# Side-chain chemistry at an antibody interface with CHCHD7

The site on human coiled-coil-helix-coiled-coil-helix domain-containing protein 7 (CHCHD7) posed a mixed chemical problem. A binder had to cover aromatic side chains on a helical surface while accommodating acidic and basic groups in and around an adjoining loop. All structures and binding effects described here were computed, and none was measured.

Target sequence: MPSVTQRLRDPDINPCLSESDASTRCLDENNYDRERCSTYFLRYKNCRRFWNSIVMQRRKNGVKPFMPTAAERDEILRAVGNMPY

Starting antibody Fv: VH: EVQLVESGAEVKKPGSSVKVSCKASGGTFSDYAISWVRQAPGQGPEWMGGIIPMFGTAKYAPKFQGRVTITADDFAGTVYMELSSLRSEDTAMYYCAREDWSKYYYMDVWGKGTTVTVSS VL: QSVLTQPPSVSAAPGQKVTISCSGSSSNIGNNYVSWYQQLPGTAPKLLIYDNNKRPSGIPDRFSGSKSGTSATLGITGLQTGDEANYYCGTWDRSLYAGVVFGGGTKLTVL

Residues are numbered sequentially along each chain. In the starting model, heavy-chain Phe55 and Trp101 lay against target Phe41 and Tyr44, while heavy-chain Glu99 and Tyr105 held target Arg34. Both antibody chains touched target Tyr32. Each mutant was built on and compared with the incumbent, the best design at that point.

## CDR-H3 and the charged surface

Heavy-chain D100E with light-chain Y97S+A98T was predicted to weaken binding severely. Heavy-chain Asp100 had formed a salt bridge with target Lys45, whereas the light-chain positions had made little or no contact. The mutant could not be placed reliably on the target. Glutamate keeps the charge but adds a methylene, which may have disturbed the loop, although the light-chain substitutions could also have been responsible.

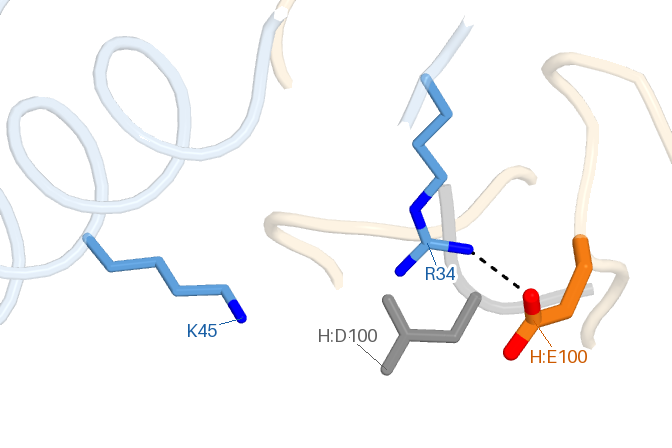
Heavy-chain D100E is shown with target Arg34 and Lys45, with the old side chain gray, the new one orange and target residues blue. Here and below, any dashes link polar atoms that lie close in one sampled model; a bond that most other predictions lack is treated as absent in the text.

Heavy-chain Y104K left predicted affinity essentially unchanged and was not kept. Tyrosine had rested against target Glu35, and lysine preserved that contact while adding a salt bridge. The cost of desolvating the charges may have offset the gain, as may the loss of the hydrogen bond from heavy-chain Thr57 to target Tyr32.

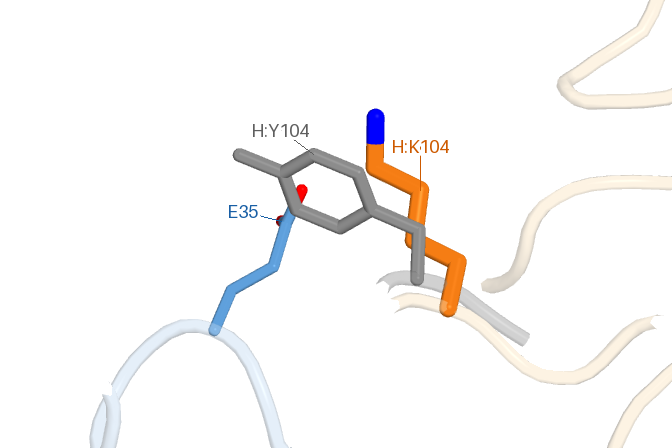
Heavy-chain Y104K is shown beside target Glu35.

## The heavy-chain loops and the aromatic surface

The heavy-chain G50M+Y106F mutant underperformed in silico. Neither position had made steady contact before. Met50 now reached target Arg34, while Phe106 stayed out of the interface. Heavy-chain Thr57 and Ala58 lost contacts with target Tyr32, and heavy-chain Lys59 lost its hydrogen bond to target Asn31, suggesting that CDR-H2 sat less well against the target loop.

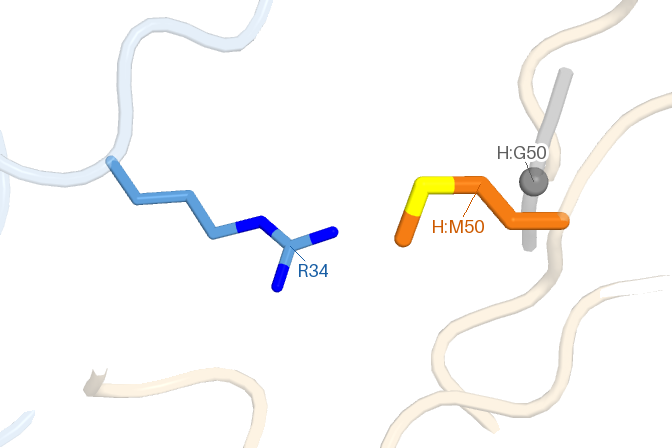
Heavy-chain G50M is shown with target Arg34.

Heavy-chain M54I+Y104W+M107F was predicted to boost binding and became the incumbent. Met54 had only grazed target Leu8, Tyr44 and Arg48, whereas Ile54 settled against Tyr44. Trp104 maintained the contact with target Glu35, and position 107 remained outside the interface. A branched, less flexible hydrophobe plausibly suited the tyrosine ring, but its contribution was not isolated.

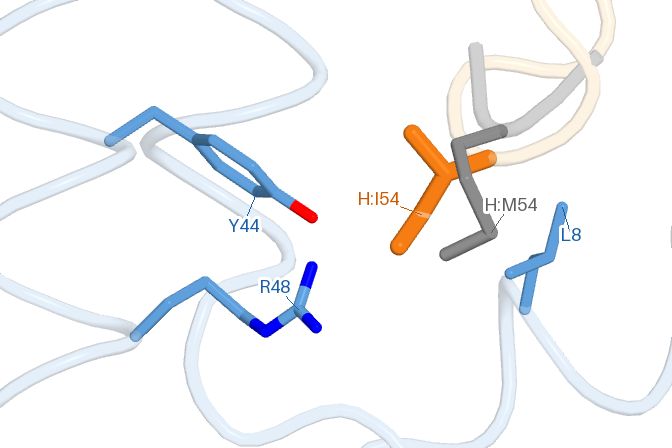
Heavy-chain M54I is shown among target Leu8, Tyr44 and Arg48.

With heavy-chain S30E+W101E+S102I, predicted affinity decreased sharply. Trp101 had covered target Phe41, Tyr44 and Lys45, and Ser102 had touched Phe41 and hydrogen-bonded to Lys45. Ser30 had only skimmed target Arg48. No dependable binding arrangement emerged, so the loss of aromatic packing and of the serine hydrogen bond remained only a possible explanation.

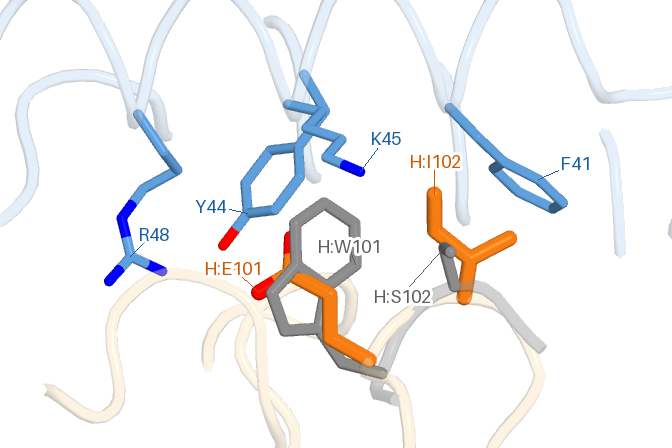
Heavy-chain W101E+S102I is shown with target Phe41, Tyr44, Lys45 and Arg48, with the old binder overlaid on the new pose.

Heavy-chain S30E+F55A was predicted to diminish binding greatly. Phe55 had spanned target Ser20, Ser23, Phe41 and Tyr44, a surface that an alanine methyl group could hardly cover. The mutant's position on the target was again uncertain. Lost packing was a reasonable inference, but this mutant shared S30E with the previous one, so glutamate at that peripheral position could not be cleared.

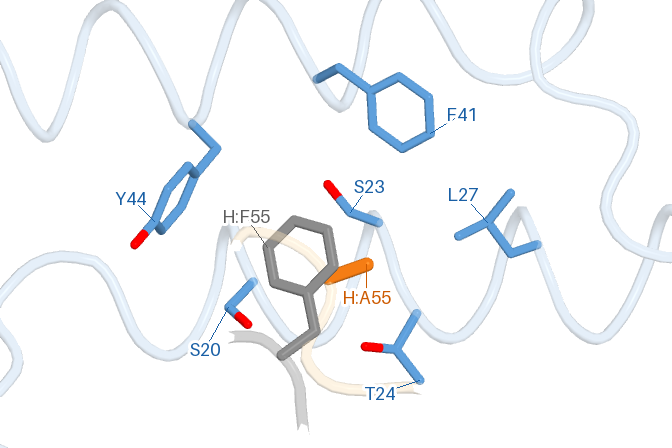
Heavy-chain F55A is shown with target Ser20, Ser23, Thr24, Leu27, Phe41 and Tyr44.

Heavy-chain S30Y+G50M+P62Q outperformed the incumbent in silico and replaced it. Tyr30 lay against target Arg48, which serine had scarcely reached, and Met50 met target Tyr32. Framework position 62 made no steady contact before or after, while heavy-chain Asp74 gained a salt bridge to target Arg7. Aromatic rings pair well with both guanidinium groups and methionine sulfur, so either new side-chain contact may have helped. Met50 had instead met target Arg34 in the earlier, underperforming mutant, suggesting that its effect depended on the surrounding sequence.

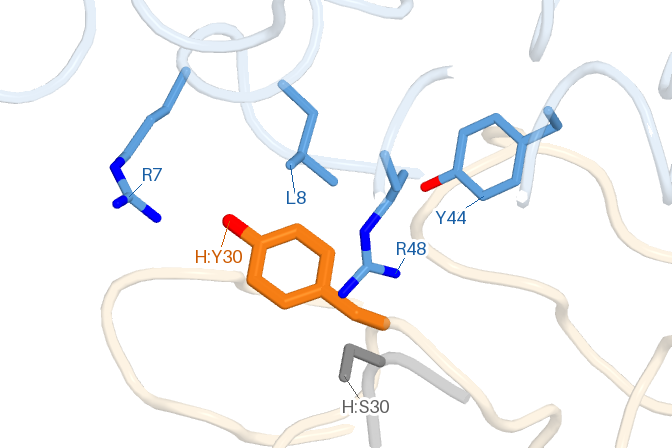
Heavy-chain S30Y is shown with target Arg7, Leu8, Tyr44 and Arg48.

Heavy-chain W101E with light-chain S95L was predicted to be harmless, but offered no gain and was not retained. Glu101 kept the backbone hydrogen bond to target Arg34 while giving up the packing against target Phe41, Tyr44 and Lys45. Light-chain Leu95 lost serine's faint contact with target Asn31. The binder shifted, bringing heavy-chain Ile54 onto target Phe41 and pairing heavy-chain Asp31 with target Lys45. These contacts may have compensated, making the tryptophan replaceable in this background.

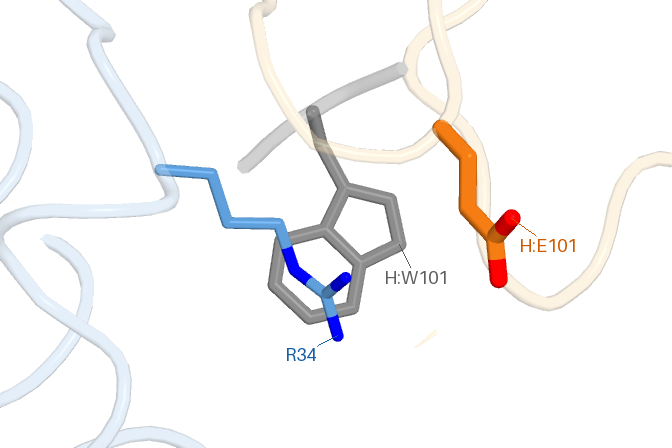
Heavy-chain W101E is shown with target Arg34, with the old binder superimposed on the new pose.

## The target loop and its acidic neighbors

Light-chain N32H probably underperformed in silico and was set aside. Asparagine had made no steady contact, and histidine only brushed target Asp33. Meanwhile, light-chain Arg94 lost its salt bridge to that aspartate, and heavy-chain Thr57 lost packing against target Thr24 and Tyr32. The larger ring may have unsettled its surroundings, despite contacts gained elsewhere.

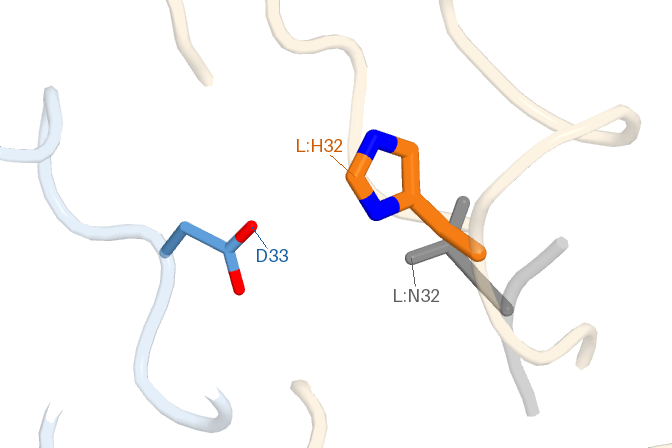
Light-chain N32H is shown beside target Asp33.

Heavy-chain S35N+T57K was predicted to be harmful. Position 35 made no steady contact with either side chain. Lys57 still touched target Thr24 and formed a salt bridge with target Asp28, but lacked threonine's packing and hydrogen bond to target Tyr32. Heavy-chain Phe55 also came away from target Phe41 and Tyr44. The new ion pair apparently did not make up for the lost aromatic contacts.

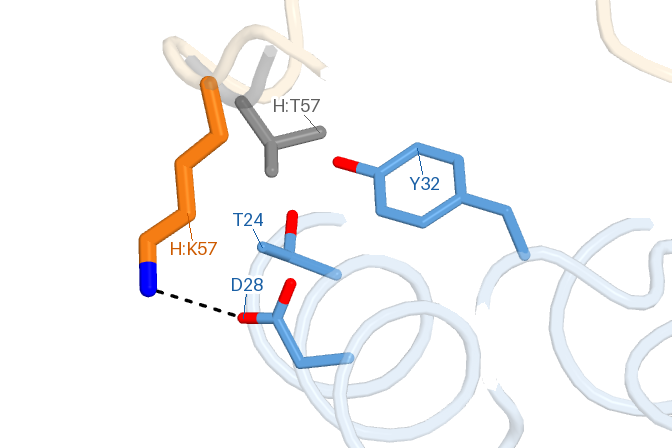
Heavy-chain T57K is shown with target Thr24, Asp28 and Tyr32.

With heavy-chain Y30S+T57K+W104F, predicted affinity increased slightly, and this mutant became the incumbent. Lys57 again paired with target Asp28, this time while lying against both Thr24 and Tyr32 of the target. Heavy-chain Phe55 lost target Phe41 but kept Tyr44. Phe104 preserved the contact with target Glu35, the restored Ser30 largely released target Arg48, and heavy-chain Asp73 replaced Asp74 as the partner of target Arg7. Better retention of aromatic contacts may explain the contrast with the previous mutant, although lysine was never tested alone.

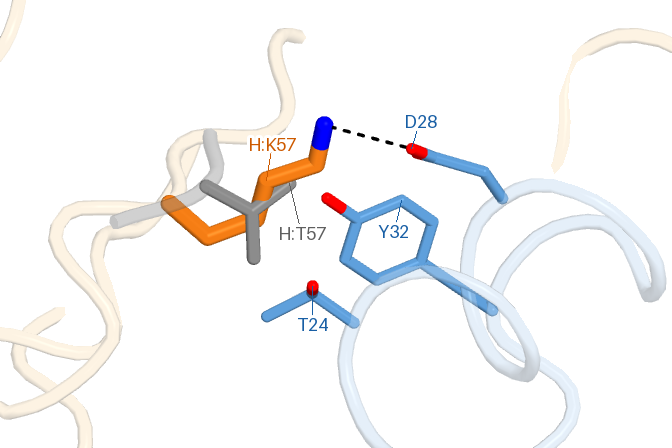
Heavy-chain T57K is shown among target Thr24, Asp28 and Tyr32.

## The light chain and the rim

Light-chain R94N made no appreciable difference to predicted affinity, and the incumbent stood. Arginine's salt bridges to target Asp33 and Glu35 gave way to a backbone hydrogen bond with target Asn31. Those ion pairs may have contributed little net energy, as is common where water competes for charged groups.

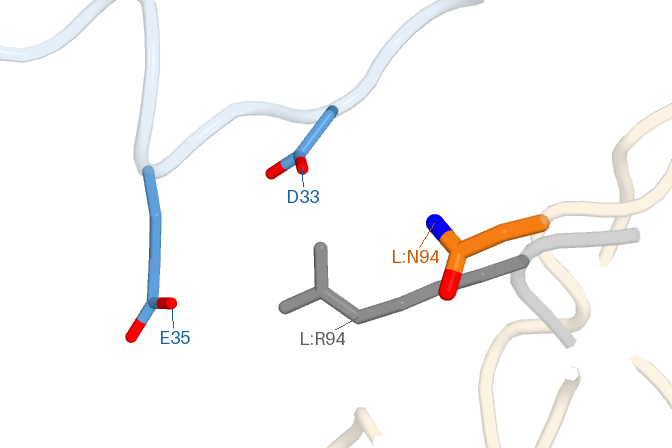
Light-chain R94N is shown with target Asp33 and Glu35.

Light-chain S35N was predicted to be neutral and was not carried forward. Neither serine nor asparagine steadily contacted the target. Heavy-chain Tyr105 gained a hydrogen bond to the backbone of target Arg34, without evident benefit.

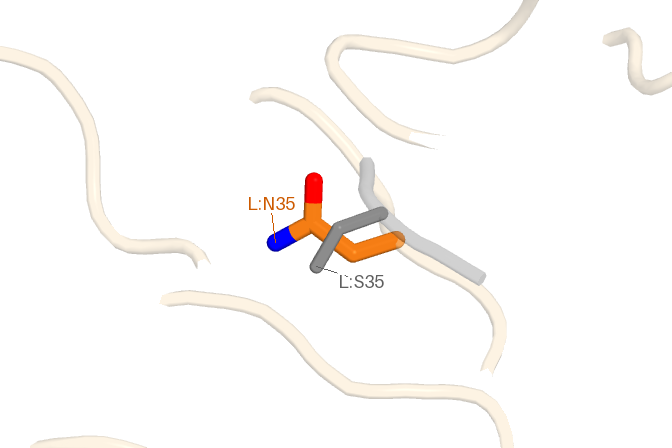
Light-chain S35N is shown with no target residue near enough to draw.

Heavy-chain S30N with light-chain N31S+S35N roughly matched the incumbent in silico and did not replace it. Heavy-chain Asn30 lost serine's marginal contact with target Arg48, and both light-chain positions remained outside the interface. Heavy-chain Met50 also slipped off target Tyr32, suggesting that this contact was not essential.

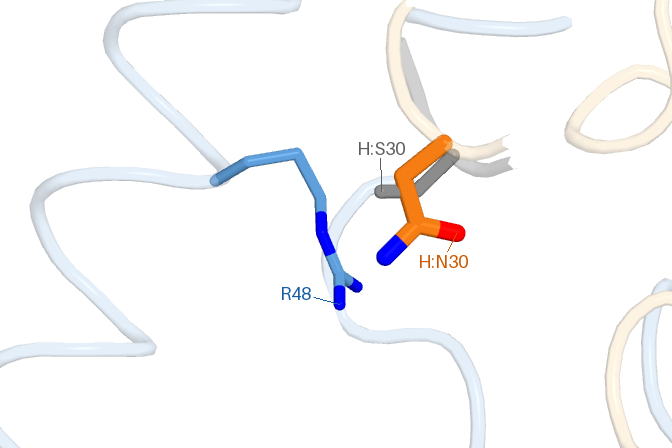
Heavy-chain S30N is shown with target Arg48.

## The assembled interface

The best design was the incumbent established by heavy-chain Y30S+T57K+W104F. Relative to the start, it carried heavy-chain G50M+M54I+T57K+P62Q+Y104F+M107F and an unchanged light chain. It far outperformed the starting antibody in silico, and its interface was modelled with confidence.

Final sequence: VH: EVQLVESGAEVKKPGSSVKVSCKASGGTFSDYAISWVRQAPGQGPEWMGMIIPIFGKAKYAQKFQGRVTITADDFAGTVYMELSSLRSEDTAMYYCAREDWSKFYYFDVWGKGTTVTVSS VL: QSVLTQPPSVSAAPGQKVTISCSGSSSNIGNNYVSWYQQLPGTAPKLLIYDNNKRPSGIPDRFSGSKSGTSATLGITGLQTGDEANYYCGTWDRSLYAGVVFGGGTKLTVL

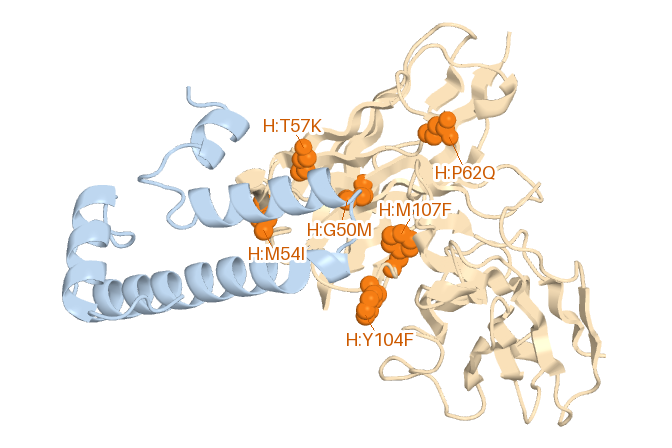
The final complex is shown with the target pale blue, the binder pale orange and side chains that differ from the start as orange spheres.

The predictions favored hydrophobic cover for the helical surface around target Tyr44, supplied by a branched side chain at heavy-chain position 54 and an aromatic ring at 55. Heavy-chain Trp101 and Ser102 extended that cover to target Phe41 and Lys45, although a shifted pose tolerated loss of the tryptophan. Heavy-chain Met50 and Lys57 appeared in improved mutants when they lay against target Tyr32, with the lysine also reaching target Asp28. Heavy-chain Glu99 and Tyr105, which were never varied, gave target Arg34 an acidic and an aromatic partner.

Charge pairing around target Glu35 appeared less important, since heavy-chain position 104 accepted aromatic residues or lysine, and light-chain Arg94 was replaceable. The predictions argued against the combinations containing heavy-chain D100E, S30E, F55A or S102I, and probably against histidine at light-chain position 32. They also generally disfavored new contacts that came at the expense of CDR-H2 packing on target Tyr32 and Tyr44.